# Shaping a minibinder for a DUF2188 domain-containing protein

A tryptophan sits on a helix of the target, with an aspartate a few residues to either side. Neighboring strands and loops, one bearing a second tryptophan, complete the site. The target is a DUF2188 domain-containing protein from Cyanobacteriota, and the sequence may represent a single domain of it.

Target sequence: MTFRIKTHDAWGSTPVGDFPSLEAARQAFSSICQDPWYQQDGTVKGIELVEVQANGQSQRLDWHASA

The binder is an 89-residue helical minibinder that meets the site mainly through helices 3 and 4.

Starting binder sequence: SKSKREVFEEASRIAIEELRKVPGNNISEKELREILYEVIAENILSEKAFMKAHAEAVEMLLKAIPDPSLVFRLISIIFKARDSYLASQ

In silico complex, binder last:
Amino acid sequence: MTFRIKTHDAWGSTPVGDFPSLEAARQAFSSICQDPWYQQDGTVKGIELVEVQANGQSQRLDWHASA
Amino acid sequence: SKSKREVFEEASRIAIEELRKVPGNNISEKELREILYEVIAENILSEKAFMKAHAEAVEMLLKAIPDPSLVFRLISIIFKARDSYLASQ
Repeated sequence: MTFRIKTHDAWGSTPVGDFPSLEAARQAFSSICQDPWYQQDGTVKGIELVEVQANGQSQRLDWHASA
Repeated sequence: SKSKREVFEEASRIAIEELRKVPGNNISEKELREILYEVIAENILSEKAFMKAHAEAVEMLLKAIPDPSLVFRLISIIFKARDSYLASQ
């Protein structure tokens, strides 16, 4: 089981990090959402935190929509 | 209009500046430049080829760069380079 952070834009989704724990993933998610590159980026729709299970299924745990 | 080389050189300069700000990466400036060349200079025109090269680049960056903010910034640079090239044609 892995936790993944993805960006979403008009092109689709792109992974930006994989984490072995939810705590690490939530810390990174918050850090990216506060990053000026994200906050001032005009092309990114949002940041997604997902749990990826061993069977390949994933579940969205958090979402930040850009302004 | 911008050439593929101009777009690649500008993206490389910006990416290297961001890489230099964050220690602890398992990637050299030369290696980063080579990744960007493949995505931006070799594959920028075809959406299918670009997305395949981009996915391969992302895999390499994820293995080499532990800071997800830096990975995000590099990915943003790649997409903005393609958008800039296409808009200038």

Every structure here, and every gain, loss or lack of change, is estimated by computation rather than measured. Each substitution is made in the binder and compared with the best design so far, initially the starting sequence.

## Design 1: Position 18

Problem: Binder Glu18, on helix 1, rests against target Trp37. Is the interaction with the target likely to be reinforced by changing glutamate 18 to phenylalanine?

Solution: No, it is predicted to be undermined. The variant cannot be placed reliably on the target, so its contacts are unknown. A rigid aromatic ring may be too bulky beside the tryptophan. Glu18 stays.

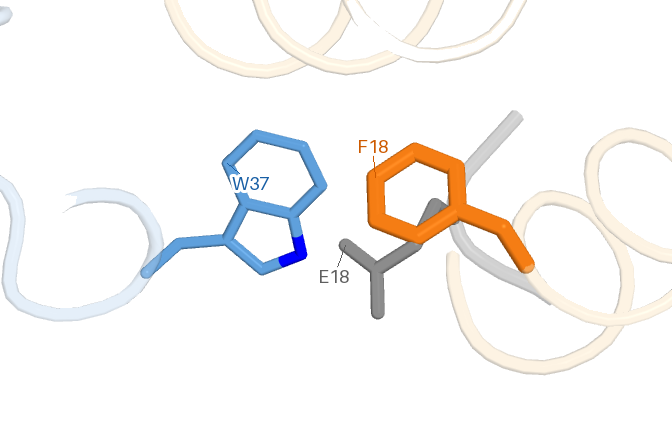
Glutamate 18 to phenylalanine, with the old side chain in gray, the new one in orange and target Trp37 in blue. Only one of the repeated predictions is pictured each time, with dashes for its possible hydrogen bonds; the description keeps to bonds found in a majority of the models.

## Design 2: Position 51

Problem: Binder Met51, on helix 3, lies against the target's loop residue Trp11. Does the methionine 51 to lysine variant hold on to the target more tightly?

Solution: Seemingly not; its predicted grip stays similar, and Met51 remains. Lysine still touches Trp11, perhaps because its hydrocarbon stem can stand in for methionine. Elsewhere, the binder adds contacts with target Asp9, Val16 and Asp41, while its His54 loses target Thr14.

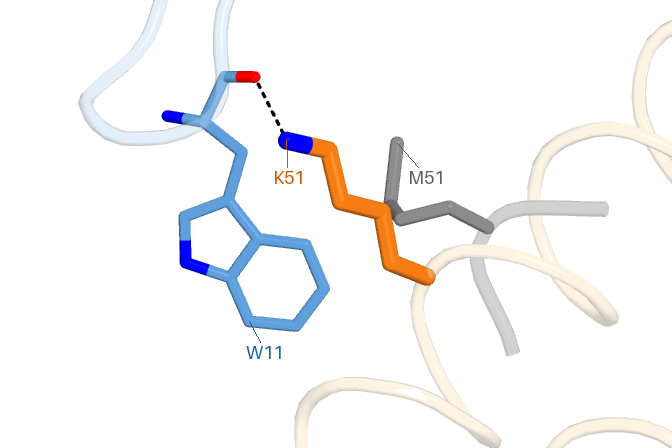
Methionine 51 to lysine beside target Trp11.

## Design 3: Position 73

Problem: Binder Arg73, on helix 4, forms a salt bridge with target Asp35 and leans on target Trp37. Is the arginine 73 to valine variant a weaker or stronger partner for the target?

Solution: Weaker, the prediction suggests, and no dependable bound arrangement emerges. Valine is short and uncharged, so it cannot form the salt bridge and probably covers less of the tryptophan. The substitution is dropped.

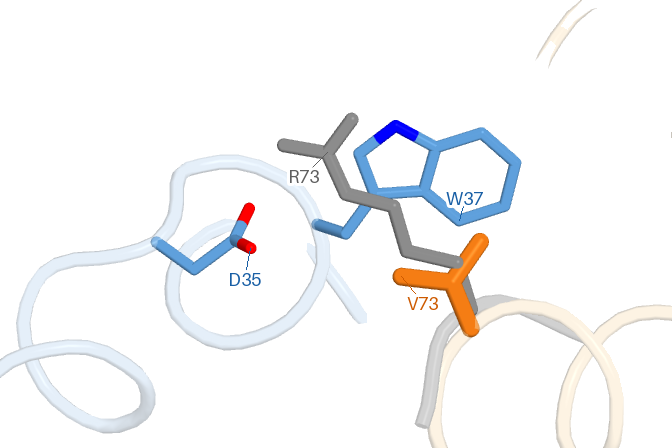
Arginine 73 to valine, overlaid on the earlier design's pose, with target Asp35 and Trp37.

## Design 4: Position 54

Problem: Binder His54, on helix 3, touches Thr14 on a target strand. Is this binder improved by changing histidine 54 to phenylalanine?

Solution: It appears not; computed binding worsens, and the binder's placement becomes uncertain. Phenylalanine is larger and lacks histidine's polar ring nitrogens, which may make it a poorer neighbor for threonine. His54 is retained.

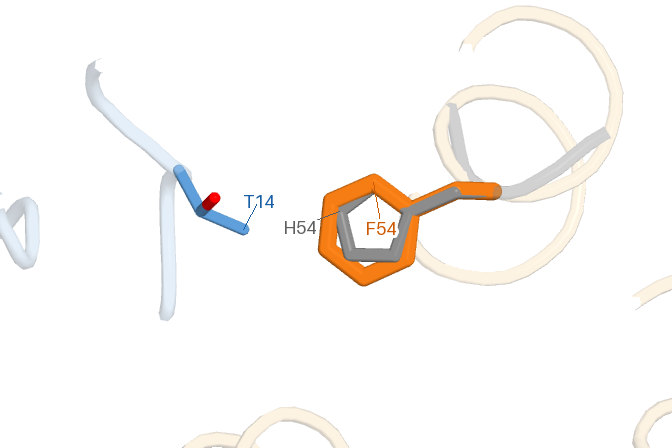
Histidine 54 to phenylalanine, superimposed on the earlier design's pose, with target Thr14.

## Design 5: Position 82

Problem: Binder Arg82, late in helix 4, contacts target Trp11. Does the arginine 82 to isoleucine variant weaken or strengthen the association with the target?

Solution: It weakens the modelled association, leaving no trustworthy complex to inspect. A branched side chain may lack the reach or flexibility to meet the loop's tryptophan. Arg82 stays.

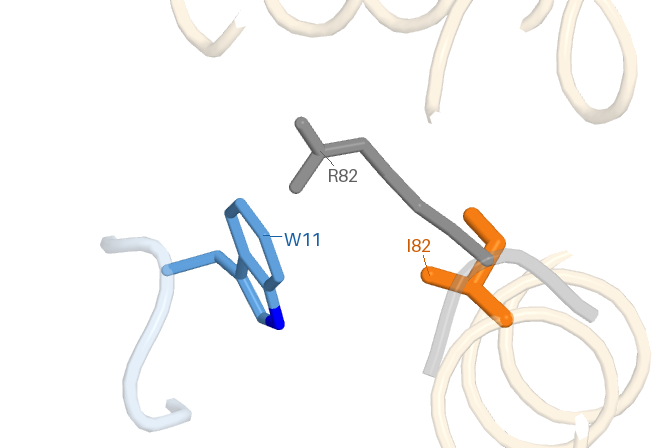
Arginine 82 to isoleucine near target Trp11.

## Design 6: Position 73

Problem: Binder Arg73 pairs with target Asp35 while lying against target Trp37. Is arginine 73 to glutamate a gain-of-affinity substitution?

Solution: No, it reduces predicted affinity and is set aside. The bound geometry is unresolved, but reversing the charge plausibly turns attraction to Asp35 into repulsion.

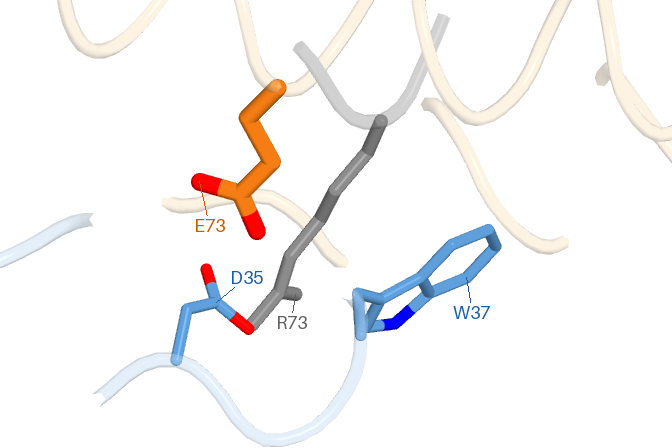
Arginine 73 to glutamate, overlaid on the earlier design's pose, with target Asp35 and Trp37.

## Design 7: Position 73

Problem: Binder Arg73 offers a positive charge to target Asp35 and a packing surface to target Trp37. Is the interaction likely to be reinforced by changing arginine 73 to lysine?

Solution: No, it is expected to be undermined, and the variant finds no convincing position on the target. Charge alone seems insufficient. Arginine's flat guanidinium group can donate several hydrogen bonds and lie against a ring, a combination lysine may not match. Arg73 remains.

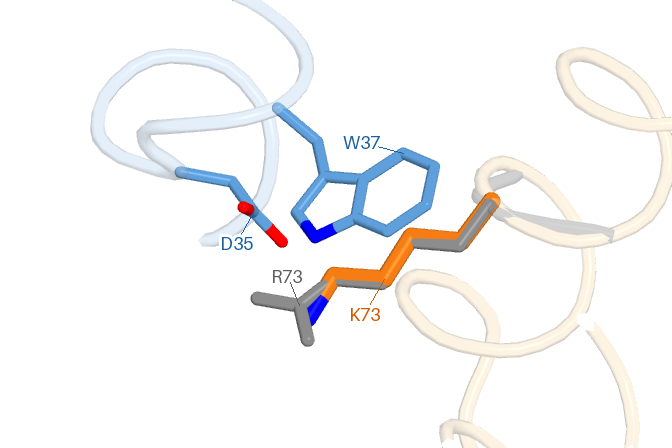
Arginine 73 to lysine, superimposed on the earlier design's pose, with target Asp35 and Trp37.

## Design 8: Position 82

Problem: Binder Arg82 reaches from helix 4 to target Trp11. Does the arginine 82 to threonine variant hold on to the target more tightly?

Solution: Seemingly not; its computed grip loosens, and it is discarded. No reliable contacts can be read. Threonine and isoleucine both branch next to the backbone, so limited reach or a poorer fit to the helix could underlie both results.

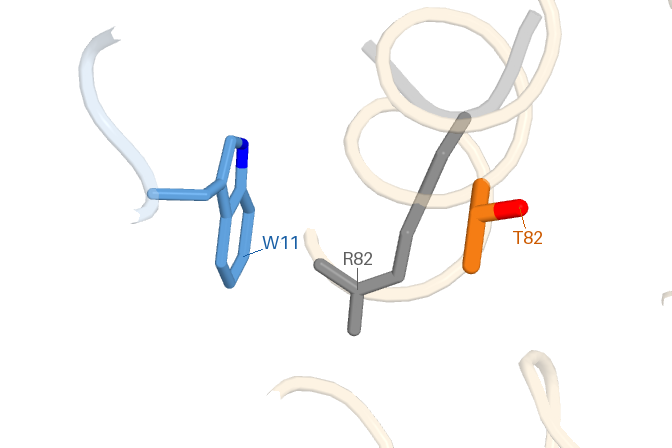
Arginine 82 to threonine near target Trp11.

## Design 9: Position 18

Problem: Binder Glu18 provides helix 1's contact with target Trp37. Is the glutamate 18 to isoleucine variant a weaker or stronger partner?

Solution: Apparently neither, as modelled, so the starting sequence is still the best design so far. Isoleucine keeps the Trp37 contact. The negative charge thus seems dispensable, suggesting that phenylalanine's difficulty here lies in size or shape.

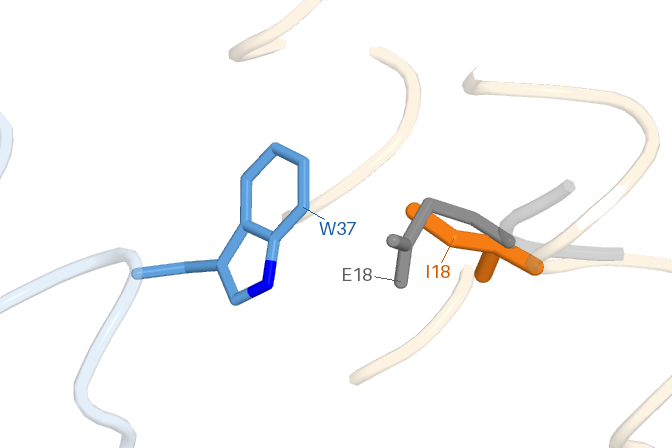
Glutamate 18 to isoleucine beside target Trp37.

## Design 10: Position 76

Problem: Binder Ser76, on helix 4, makes a hydrogen bond to target Asp41. Is this binder improved by changing serine 76 to leucine?

Solution: It appears so, with a large gain in predicted binding. Leucine gives up the hydrogen bond but nestles against target Trp37, Asp41 and Val44. It probably fills a largely hydrophobic space that serine leaves open, more than repaying the lost polar interaction. This becomes the best design so far.

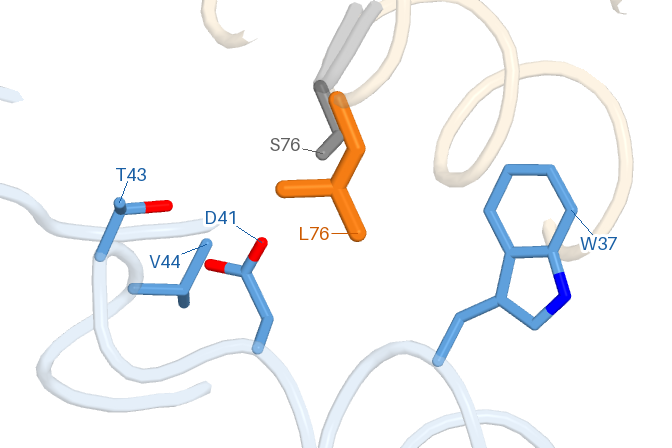
Serine 76 to leucine among target Trp37, Asp41, Thr43 and Val44.

## Design 11: Position 68

Problem: Binder Pro68, early in helix 4, touches target Phe19. Does the proline 68 to alanine variant weaken or strengthen the association?

Solution: It strengthens the predicted association. Alanine meets target Val16, while binder Leu76 loses its contact with target Asp41. Removing proline's rigid ring may let this end of the helix settle more comfortably against the strand. Ala68 is carried forward with Leu76.

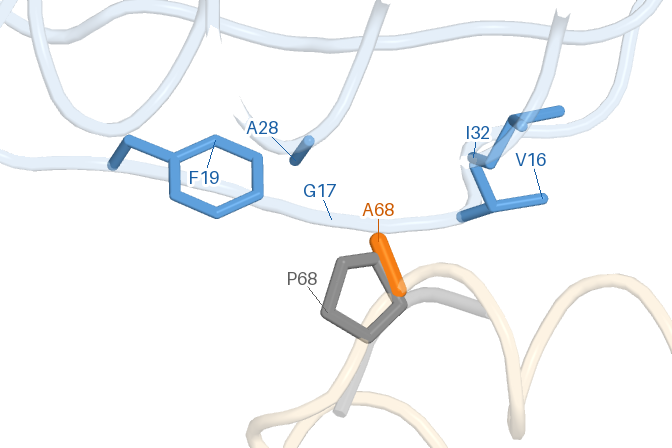
Proline 68 to alanine with target Val16, Gly17, Phe19, Ala28 and Ile32.

## Design 12: Position 51

Problem: With Leu76 and Ala68 in the binder, its Met51 still rests on target Trp11. Is methionine 51 to lysine a gain-of-affinity substitution in this setting?

Solution: No, computed affinity is essentially unchanged, and Met51 stays. Lysine again contacts Trp11, although binder Phe79 loses touch with that ring. Either long, flexible side chain seems adequate here.

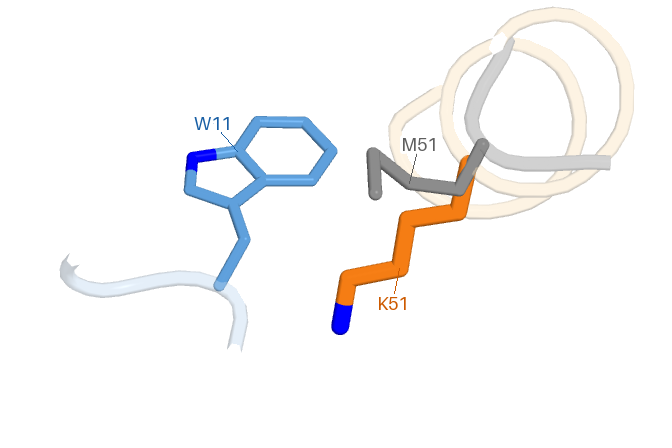
Methionine 51 to lysine next to target Trp11.

## Design 13: Position 69

Problem: Binder Ser69, on helix 4, only grazes target Ser31, Ile32 and Asp35. Is the interaction likely to be reinforced by changing serine 69 to alanine?

Solution: No, the prediction leaves it about as it is. Alanine brushes the same residues just as lightly, suggesting that the hydroxyl contributes little in this design. Ser69 is kept.

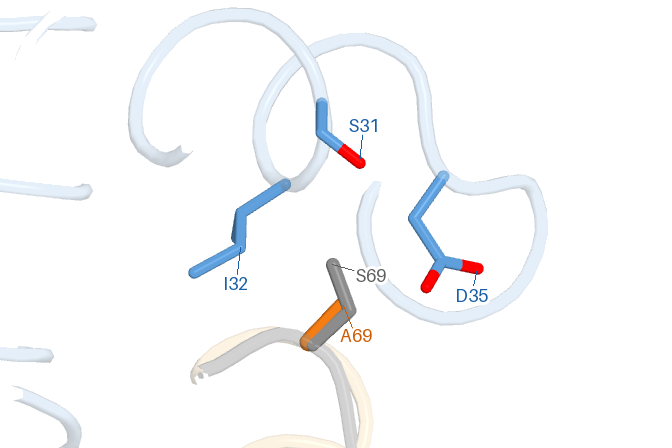
Serine 69 to alanine near target Ser31, Ile32 and Asp35.

## Design 14: Position 75

Problem: Binder Ile75, on helix 4, sits against the target's strand residue Thr14. Does the isoleucine 75 to threonine variant hold on more tightly?

Solution: Seemingly yes, in the model. Threonine preserves the Thr14 contact, binder Phe72 picks up target Val16 and Asp35, and binder Lys80 now lies against target Asp41. A smaller, more polar side chain may suit Thr14 and allow its helix neighbors to approach the target. Thr75 joins the best design so far.

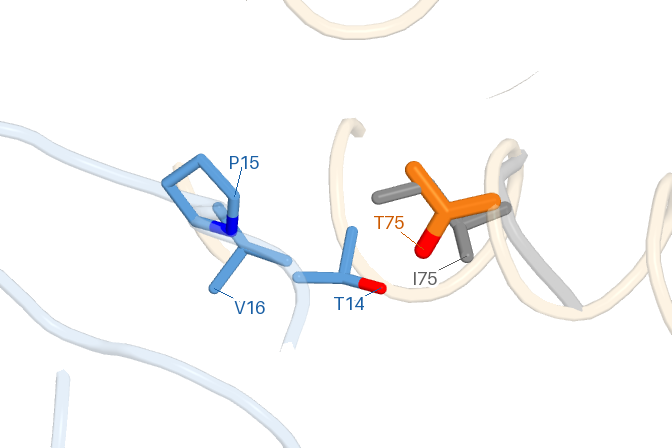
Isoleucine 75 to threonine beside target Thr14, Pro15 and Val16.

## Design 15: Position 69

Problem: Binder Ser69 now forms a hydrogen bond with Ser31 on the target's helix. Is the serine 69 to phenylalanine variant a weaker or stronger partner?

Solution: Weaker, by prediction, so Ser69 stays. The ring contacts target Ser31 and Asp35 without that hydrogen bond. Binder Glu47 gains a hydrogen bond to target Trp11, but binder Phe72 loses target Trp37. Bulk at this position may disturb the packing nearby.

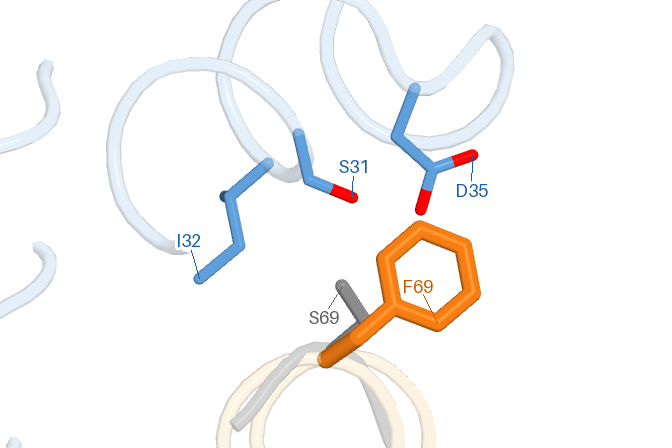
Serine 69 to phenylalanine with target Ser31, Ile32 and Asp35.

## Design 16: Position 82

Problem: In the best design so far, binder Arg82 only skims target Trp11. Is this binder improved by changing arginine 82 to glutamate?

Solution: It appears not; expected binding hardly changes, and Arg82 remains. Glutamate rests against Trp11, so a positive charge seems unnecessary. Its flexible, helix-friendly chain may offer what isoleucine and threonine lack, though those results come from the starting design, which may be less tolerant.

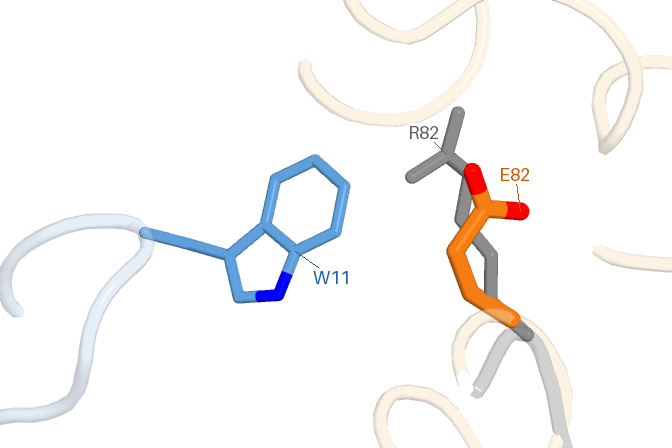
Arginine 82 to glutamate beside target Trp11.

## Design 17: Position 58

Problem: Binder Val58, on helix 3, contacts target Thr14 and Pro15. Does the valine 58 to alanine variant weaken or strengthen the association?

Solution: It strengthens the computed association, and Ala58 is adopted. Alanine touches only Pro15, but neighboring binder Glu59 gains a salt bridge with target Arg4 and also meets Pro15. Binder Glu47 trades packing against target Trp11 for a hydrogen bond to it. Alanine is small and favors helices, and probably lets helix 3 lie closer to the strands.

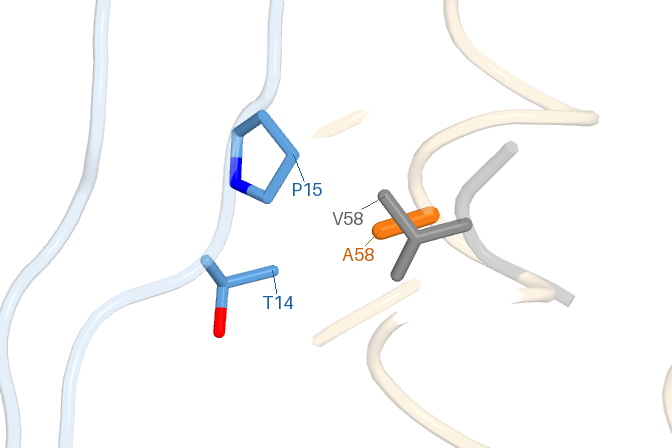
Valine 58 to alanine beside target Thr14 and Pro15.

## Design 18: Position 73

Problem: Binder Arg73, within helix 4, still bridges to target Asp35 and contacts target Trp37. Is arginine 73 to proline a gain-of-affinity substitution?

Solution: No, it sharply reduces predicted affinity, and no credible bound structure results. Proline cannot make the salt bridge, and without a backbone amide hydrogen it may also distort the helix carrying much of the interface. Arg73 is retained.

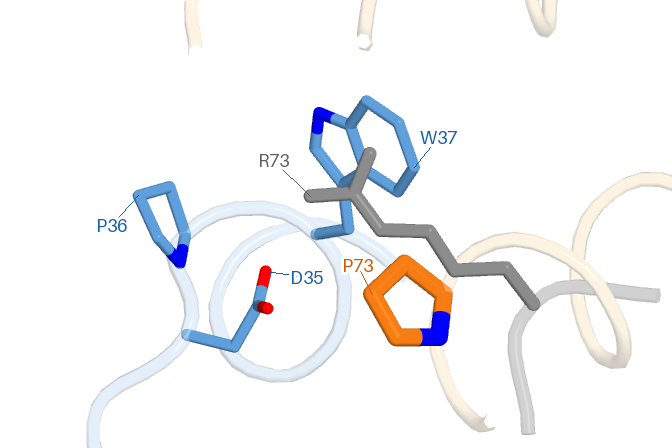
Arginine 73 to proline, overlaid on the earlier design's pose, with target Asp35, Pro36 and Trp37.

## What this target wants from a binder

Design 17 is the best overall, with far better predicted binding than the start. It carries serine 76 to leucine, proline 68 to alanine, isoleucine 75 to threonine and valine 58 to alanine.

Final binder sequence: SKSKREVFEEASRIAIEELRKVPGNNISEKELREILYEVIAENILSEKAFMKAHAEAAEMLLKAIPDASLVFRLTLIIFKARDSYLASQ

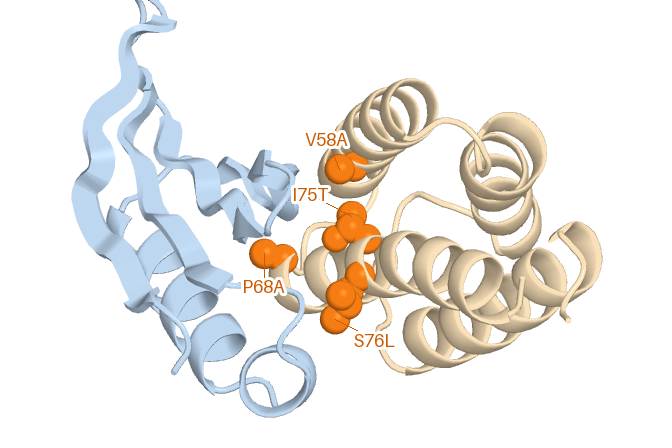
The whole final complex, with the target in pale blue, the binder in pale orange and side chains that differ from the start as orange spheres.

The predictions favor surrounding target Trp37, here with binder Glu18, Phe72, Arg73, Leu76 and Ile77. Hydrophobic leucine at 76 brings the largest gain, and arginine at 73, paired with target Asp35, outperforms every replacement tried. Binder Phe72 spans the target's helical and strand surfaces, Phe79 meets target Trp11, and Lys80 pairs with target Asp41, although no substitution tests these three.

Facing the target strand from Thr14 to Phe19, the predictions favor smaller binder side chains at three positions: alanine at 58 and 68, and threonine at 75. Beside target Trp11, they accept flexible chains, with methionine or lysine at binder position 51 and arginine or glutamate at 82.

In the binder, they argue against phenylalanine at 18, 54 or 69, against isoleucine or threonine at 82, at least in the starting design, and against replacing Arg73, above all with proline.